The target is YesS, a helix-turn-helix transcriptional regulator from Sphaerochaeta associata, and the sequence used may be a single domain of it. The binder, a 126-residue nanobody, addresses a site formed by helices and an adjoining loop.

Target sequence: MNEHYSQPISLVETADHVSLSAEYFSRLFKEKTGENFSVHLMMLRLQQAQKLLTETNDKIYDIANQVGYASASHFSKLYKKYMGINPEEVRKEQEISKLR

Starting nanobody: QVQLVESGGGLVQAGDSLRLSCAASGRSISDAIMGWFRQALGKEREFVAVINASGDFTYYTDSVKGRFTISRDNAKNTVYLQMNSLKPEDTAVYYCARVHQVLLTGGGIRPKIDYWGQGTQVTVSS

The predicted pose of the binder on its target:
């Protein structure tokens, strides 16, 4: 089963179109942009997860899957590490904000 | 109760360097994302840099990339901003902050803040 990264498809889908290895394309990406591709992809996934958390009622497990993470536990830890609070806290604070 | 006190500001010439410090008291910052912000006269406070709790991830606003470096020393409960190649446009009051949440936007980062520091003035003359 071909799984595209489920949101703005980026380096992997592009590499498939031009028949390049992922590792070669990662080095080319860093050379051209000055950014680590893995970090860039992670930030895109976290940005999409942020959008889903705020705009939908999807379960955290399903959001993790939709943005490309198999483990909801890993996703939650990663989200907290870079975003400051975990996905459940994001939802809770949004519900409080809506009530005001 | 957390208090954040910035120091190291002053008047310098364009091209000079300054190092700002932010000493935290009352609570450890070792588990927190920390950031630097600045406010020029007549402008809104703007994001400058953030650093995560472990110090292994940093993010900067475009205008300071390559010139400014955020760092932290959790044992000293302190965050730093090394500012190199200063420009008159860097003139502002600089604020340290404890970040509650990072929000990603199409053009960058918009942090939500738990606590602000008092601010320290940086003035860069041409």
């Amino acid at each position: 089963m071909n799984e595209h990264y489920s949101q703005p498809i980026s380096l992997v889908e592009t590499a498939d179109h031009v028949s390049l290895s992922a590792e070669y394309f990662s080095r080319l990406f860093k050379e051209k942009t000055g950014e680590n591709f893995s970090v860039h992809l992670m930030m895109l996934r976290l940005q999409q997860a942020q959008k889903l958390l705020t705009e939908t009622n999807d379960k955290i497990y399903d959001i993790a899957n939709q943005v490309g993470y198999a483990s909801a536990s890993h996703f939650s830890k990663l989200y907290k590490k870079y975003m400051g609070i975990n996905p459940e806290e994001v939802r809770k604070e949004q519900e409080i904000s809506k009530l005001r | 109760q957390v208090q954040l006190v910035e120091s190291g500001g002053g008047l310098v010439q364009a091209g000079d360097s300054l190092r700002l410090s932010c000493a935290a008291s009352g609570r450890s910052i070792s588990d927190a994302i920390m950031g630097w912000f600045r406010q020029a006269l007549g402008k809104e406070r703007e994001f400058v840099a953030v650093i995560n709790a472990s110090g292994d991830f940093t993010y900067y606003t475009d205008s300071v990339k390559g010139r400014f470096t955020i760092s932290r020393d959790n044992a000293k409960n302190t965050v730093y901003l090394q500012m190199n190649s200063l420009k008159p446009e860097d003139t502002a009051v600089y604020y340290c902050a404890r970040v509650h949440q990072v929000l990603l936007t199409g053009g960058g980062i918009r942090p939500k803040i738990d606590y602000w520091g008092q601010g320290t003035q940086v003035t860069v003359s041409s």

Numbering is sequential along each chain and follows no antibody scheme. All structures and outcomes are computed, and no affinity has been measured.

In the starting model, CDR1 Ile33 lies against target Gly84. In CDR2, Asp56 forms a salt bridge with target Lys81, and Phe57 rests on target Met43 and Tyr82. CDR3 runs from His100, hydrogen-bonded to target Glu93, through Val102, whose backbone pairs with that of target Met83, to Leu104, set among target Met43, Leu46, Gln47 and Met83. Each candidate carries mutations in the binder and is compared with the reference, the best design up to that point.

The V102A/L103Y/L104F candidate, set against the starting reference, is a weaker predicted binder. In CDR3, Ala102 keeps the backbone pairing with target Met83, and both it and Tyr103 gain contact with target Gln50. Phe104, however, loses target Leu46 and its backbone hydrogen bond to Gln50, while Thr105 loses its bond to target Gln47. The loop tip may sit less well in this combination.

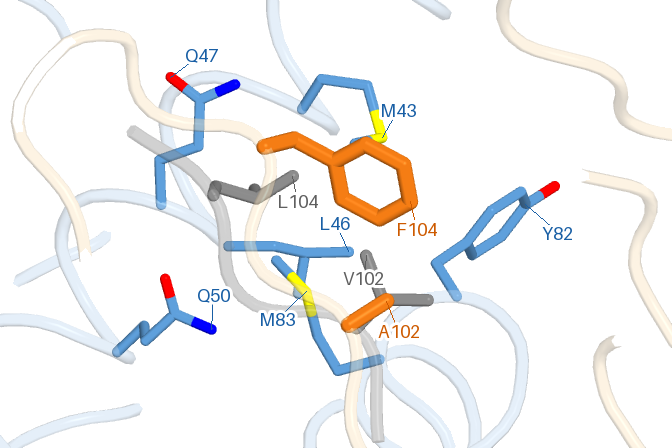
L104F and V102A near target Met43, Leu46, Gln47, Gln50 and Met83, with old side chains gray, new ones orange and target residues blue. These views use one predicted model apiece and draw its polar contacts as dashes; a bond that most other predictions lack is treated as absent in the text.

N52L/F57V/L104P greatly weakens the predicted interaction, and no reliable pose emerges. Valine is much smaller than the ring that covered target Met43 and Tyr82, and proline constrains the backbone where Leu104 bonded to target Gln50. Either could matter, as could replacing Asn52 near target Lys81.

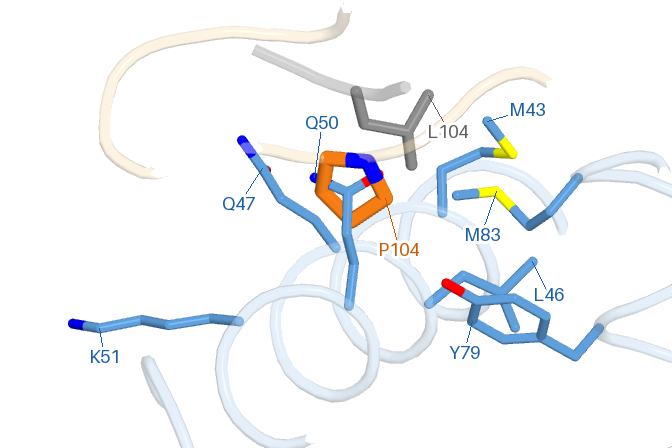
L104P laid onto the reference pose, near target Met43, Leu46, Gln47, Gln50 and Met83.

I33Y/N52T/D56Q is expected to leave the nanobody binding far less tightly, again without a dependable model of the complex. Gln56 lacks the charge that paired Asp56 with target Lys81, and tyrosine may be too bulky where Ile33 met target Gly84. Both explanations are conjecture.

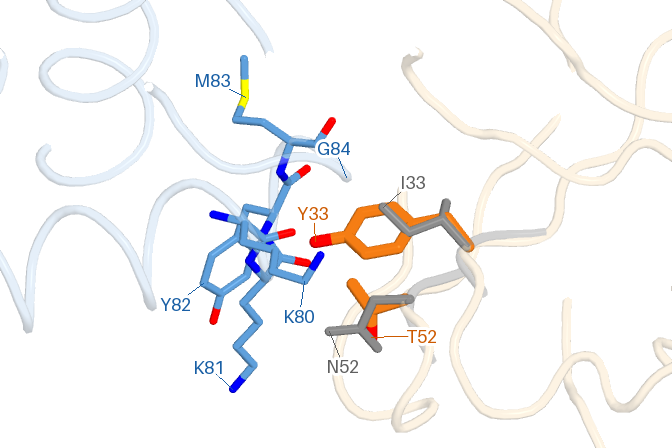
I33Y and N52T laid onto the reference pose, beside target Lys81, Tyr82, Met83 and Gly84.

The S54D/L104I candidate is a stronger predicted binder and becomes the reference. Ser54 only grazed target Lys81, whereas Asp54 forms a salt bridge with it. Ile104 reproduces the contacts of leucine, although Thr105 loses its bond to target Gln47. The new charge pair is the likelier source of the gain, but it is not tested alone.

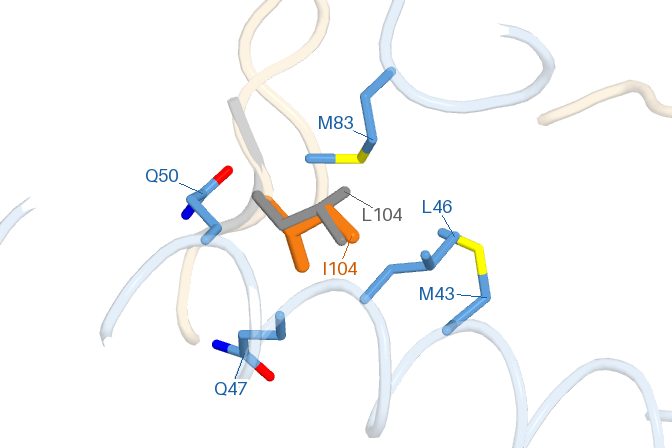
L104I among target Met43, Leu46, Gln47, Gln50 and Met83.

D56K/F57W/I104F leaves the predicted interaction about where it was, so the reference stands. Lys56 gives up the salt bridge to target Lys81, and Phe104 loses target Leu46. Meanwhile the larger ring of Trp57 reaches target Val39 as well as Met43 and Tyr82, and binder Ile33 and Asn52 settle against target Met83 and Tyr82, respectively. Gains and losses may cancel.

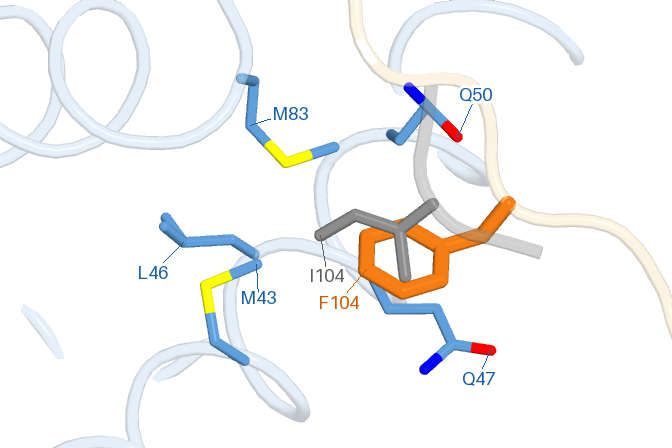
I104F with target Met43, Leu46, Gln47, Gln50 and Met83.

H100K/T105A probably leaves the nanobody binding less tightly. Lys100 forms a salt bridge with target Glu93 but lacks the packing that His100 combined with its hydrogen bond, and Ala105 drops a marginal contact with target Gln47. A compact polar ring may suit this spot better than a flexible charged chain.

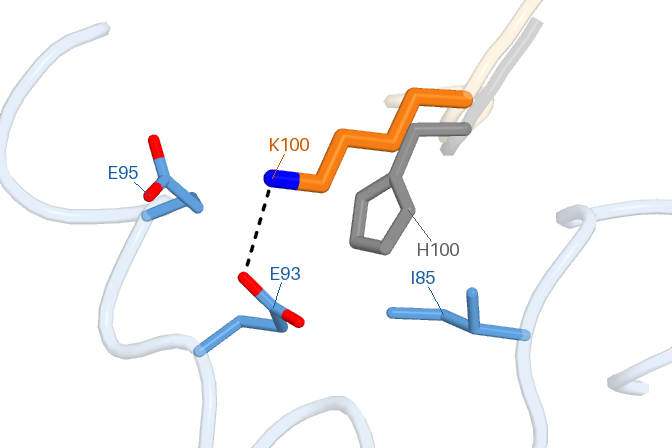
H100K near target Ile85, Glu93 and Glu95.

The D56K/I104F candidate is a weaker predicted binder than the reference. As before, Lys56 forfeits the bridge to target Lys81 and Phe104 no longer meets target Leu46. This candidate differs from the neutral D56K/F57W/I104F only at position 57, so tryptophan there makes up the deficit, plausibly by covering target Val39.

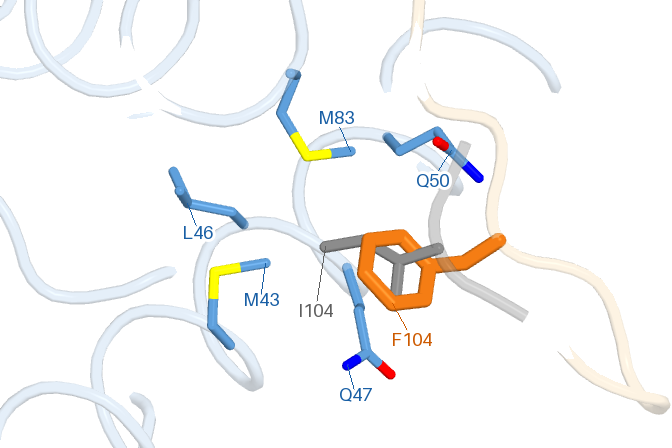
I104F beside target Met43, Leu46, Gln47, Gln50 and Met83.

N52S/F57W/V102L strengthens the predicted interaction, and all three mutations are carried forward. Trp57 again extends to target Val39, Ser52 sits against target Tyr82, and Leu102 preserves both backbone pairing and packing with target Met83. Binder Asp56 trades its salt bridge for a hydrogen bond to Tyr82, while Ile33 gains Tyr82 and Met83. The previous comparison supports a contribution from Trp57; the shares of the other mutations are unresolved.

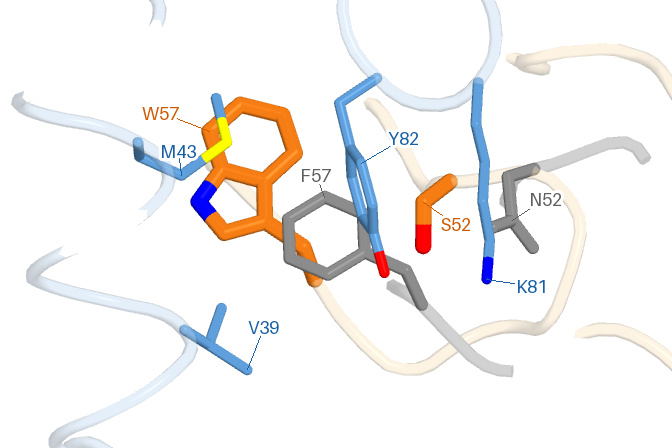
F57W and N52S with target Val39, Met43, Lys81 and Tyr82.

W57F/Q101G/L103I is expected to leave the nanobody binding much less tightly. Phe57 retains the partners of tryptophan, and position 103 remains at the fringe of target Gln50. The clearest change is at Gly101, which loses the contact of glutamine with target Ile85. That loss, perhaps with a more flexible CDR3, is the likeliest cause.

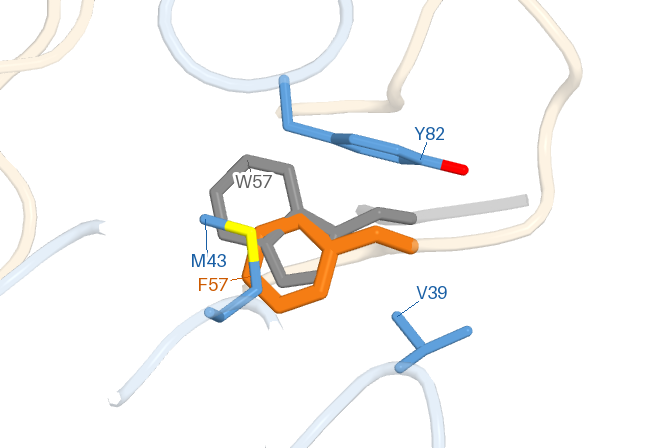
W57F against target Val39, Met43 and Tyr82.

The S52R/W57T candidate is a far weaker predicted binder. Arg52 adds a hydrogen bond to the backbone of target Tyr82, but Thr57 no longer covers target Val39 or Met43. Binder Ile33 also loses its packing, and Asp56 its bond to Tyr82. Removing the aromatic ring while enlarging a neighbor appears to unseat this side of the interface.

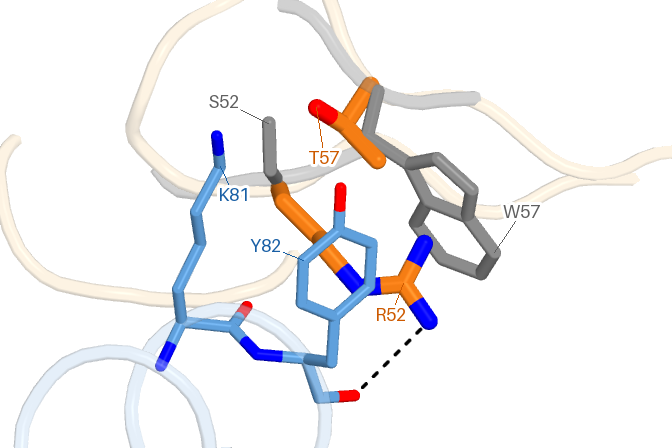
W57T and S52R near target Lys81 and Tyr82, with the old binder laid onto the new pose.

S52T/L102Y/I104E weakens the predicted interaction. Thr52 still meets target Tyr82, but CDR3 rearranges: Tyr102 reaches target Gln50 and Glu93 and loses the backbone pairing with Met83, while Gln101 leaves target Ile85. Glu104 merely brushes target Gln47, giving up the packing of isoleucine and the backbone bond to Gln50. A carboxylate is probably ill suited to this methionine-lined surface.

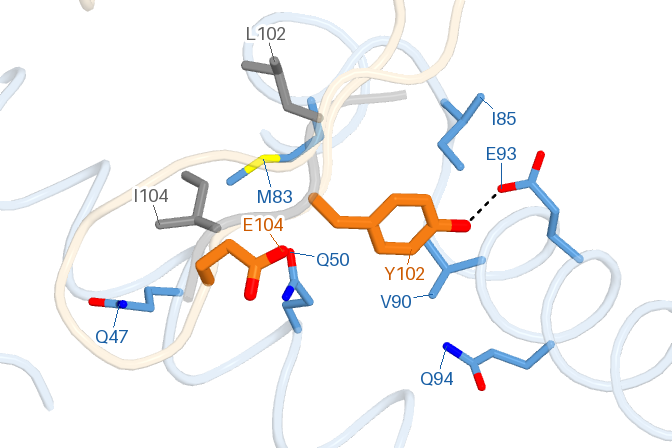
L102Y and I104E with target Gln47, Gln50, Met83, Ile85 and Glu93.

D54W/H100W/L102M probably leaves the nanobody binding less tightly. Met102 behaves like leucine, and both tryptophans preserve the earlier packing. However, Trp54 cannot form the salt bridge with target Lys81, and Trp100 lacks the hydrogen bond to target Glu93. Added bulk seems not to replace these polar contacts, though their separate value is unknown.

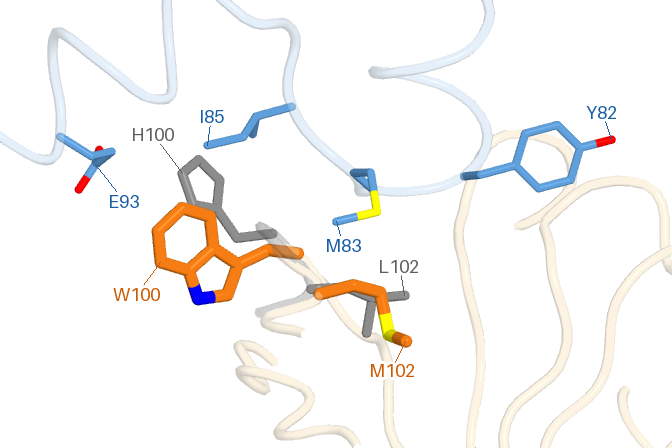
H100W and L102M near target Tyr82, Met83, Ile85 and Glu93.

The I33L/D54E candidate is an equivalent predicted binder and does not displace the reference. Glu54 maintains the salt bridge with target Lys81 despite its extra length. Leu33 stays on target Tyr82 but loses Met83. Both conservative changes appear to be tolerated.

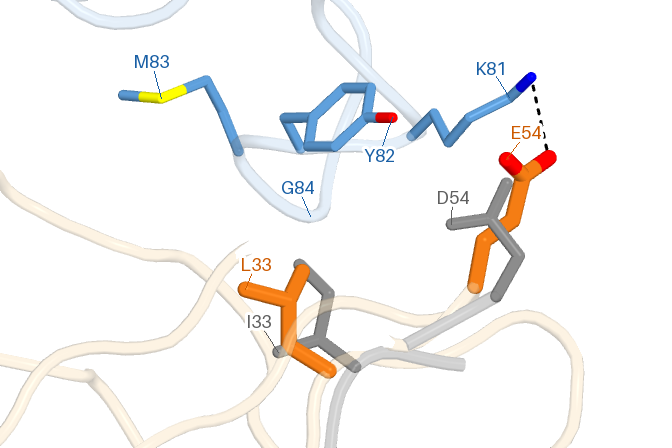
I33L and D54E beside target Lys81, Tyr82, Met83 and Gly84.

I33F/I104F/G106H sharply weakens the predicted interaction. Phe33 loses target Met83, as leucine did without penalty, Phe104 adds target Met43, and His106 makes no lasting contact. These contacts do not explain the drop. Crowding at position 33 or the loss of a flexible glycine from CDR3 could be responsible.

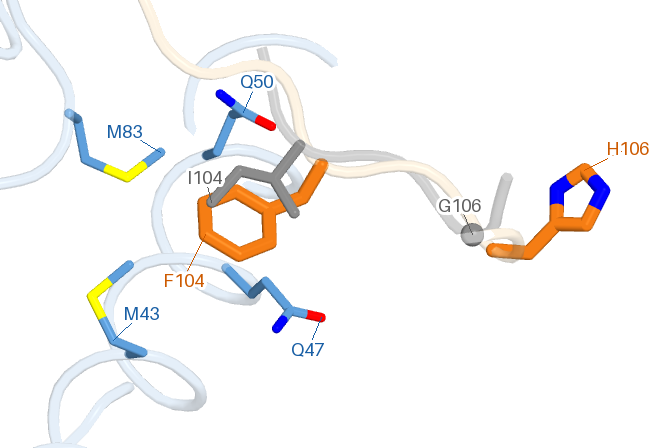
I104F and G106H with target Met43, Gln47, Gln50 and Met83.

L102G/L103P/I104F is expected to leave the nanobody binding far less tightly. Gly102 keeps the backbone pairing with target Met83 but has no side chain to lay against it. Pro103 only skims target Tyr82 and Met83, and Phe104 retains target Gln47 while losing Met83 and the bond to Gln50. The adjacent glycine and proline probably reshape the loop.

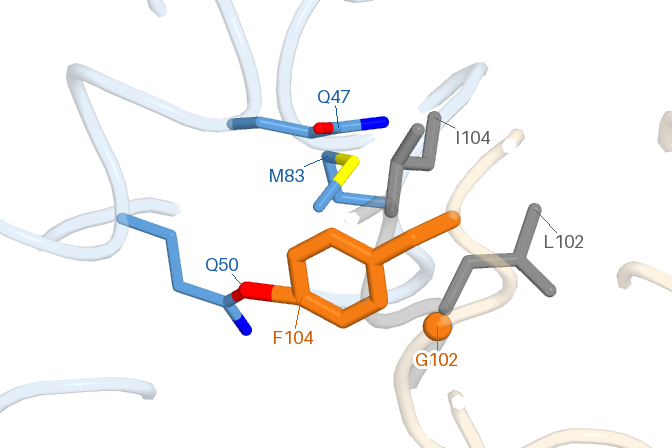
I104F and L102G near target Gln47, Gln50 and Met83, with the old binder laid onto the new pose.

The D54Q/H100L/Q101F candidate is a weaker predicted binder. Gln54 touches target Lys81 without a salt bridge, and Leu100 loses the hydrogen bond and packing at target Glu93. Phe101 spreads over target Gly84, Ile85 and Glu93, but binder Ile33 leaves target Tyr82. Once more, nonpolar contact near Glu93 seems a poor exchange for the lost polar interactions.

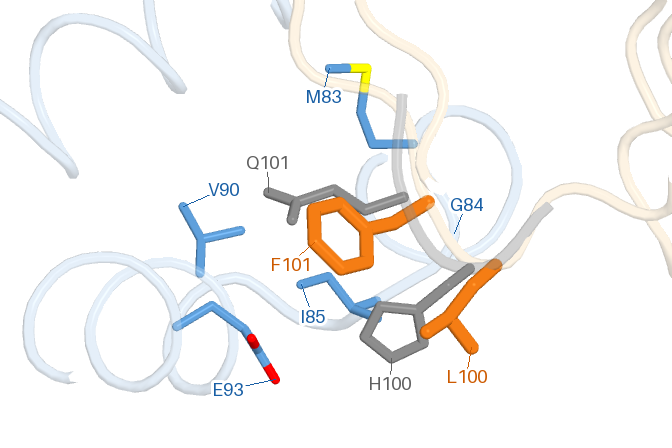
Q101F and H100L with target Met83, Gly84, Ile85, Val90 and Glu93.

I33T/L103P greatly weakens the predicted interaction and yields no trustworthy pose. Threonine puts a smaller, polar side chain where Ile33 met target Tyr82 and Met83. Leu103 had little contact to lose, but proline there removes a backbone NH and may distort the segment between the bonds to target Met83 and Gln50.

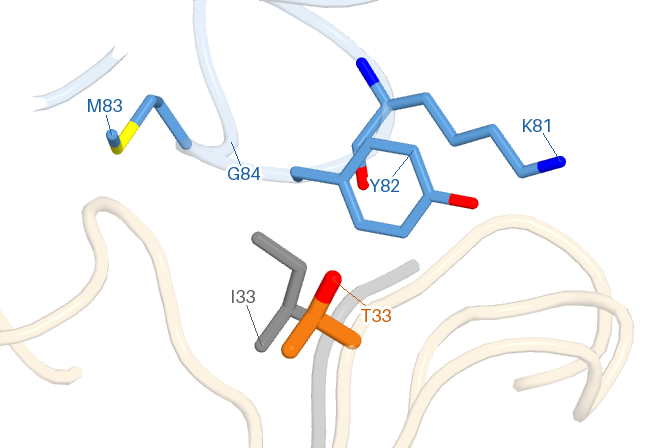
I33T beside target Lys81, Tyr82, Met83 and Gly84.

D54A/W57F/I104L probably leaves the nanobody binding about as tightly, and the reference is retained. Phe57 and Leu104 keep the contacts of the residues they replace, while Ala54 loses the salt bridge to target Lys81. That bridge is therefore dispensable in this combination. The tolerance of Phe57 also suggests that the large loss with W57F/Q101G/L103I arose mainly in CDR3.

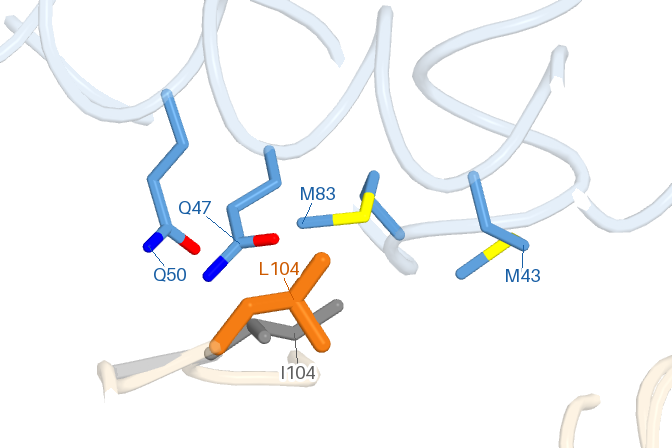
I104L among target Met43, Gln47, Gln50 and Met83.

The I104F/T105N/K112S candidate is a stronger predicted binder and becomes the reference. Phe104 adds target Met43 while keeping Gln47, Met83 and the backbone bond to Gln50. Neither Asn105 nor Ser112 holds a steady contact, so the salt bridge from Lys112 to target Glu93 disappears. Instead, binder Gln101 hydrogen-bonds to Glu93, and the Leu102 backbone bonds to Gln50. Because Phe104 also occurs in poorer candidates, the gain may reflect better seating of the whole loop.

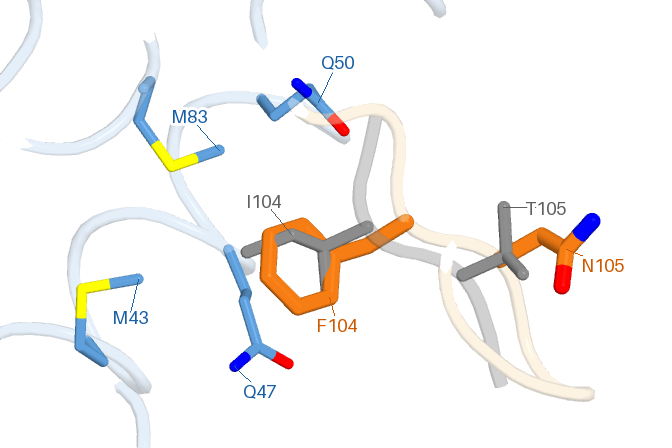
I104F and T105N near target Met43, Gln47, Gln50 and Met83.

This design is the best overall, with a confidently modelled interface and much stronger predicted binding than the start. It carries N52S/S54D/F57W/V102L/L104F/T105N/K112S.

Final nanobody: QVQLVESGGGLVQAGDSLRLSCAASGRSISDAIMGWFRQALGKEREFVAVISADGDWTYYTDSVKGRFTISRDNAKNTVYLQMNSLKPEDTAVYYCARVHQLLFNGGGIRPSIDYWGQGTQVTVSS

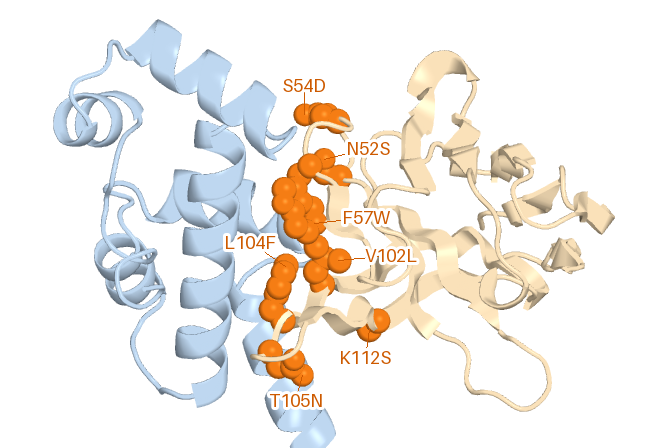
The final complex, with the target pale blue, the binder pale orange and side chains that differ from the start as orange spheres.

The predictions favor a binder that covers the nonpolar surface around target Val39, Met43, Tyr82 and Met83 and makes polar contacts at its edges. Binder position 57 favors an aromatic ring. Tryptophan has the most direct support and also hydrogen-bonds to target Glu35 in the final model, although phenylalanine can serve. Position 33 favors isoleucine or leucine, and a small Ser52 and a hydrogen-bonding Asp56 fit against target Tyr82. An acid at position 54 pairs with target Lys81, but is not essential.

In CDR3, the models favor a backbone able to bond to target Met83 and Gln50, with a medium aliphatic residue at 102 and a hydrophobic one at 104. Leucine and isoleucine both fit at 104, and phenylalanine does in the right surroundings. His100 and Gln101 suit target Ile85 and Glu93 by combining packing with hydrogen bonds. The changes to avoid, inferred from candidates with several mutations, are proline at 103 or 104, glycine at 101 or 102, a charge at 104, small residues at 57, aromatic or polar residues at 33, and replacement of His100.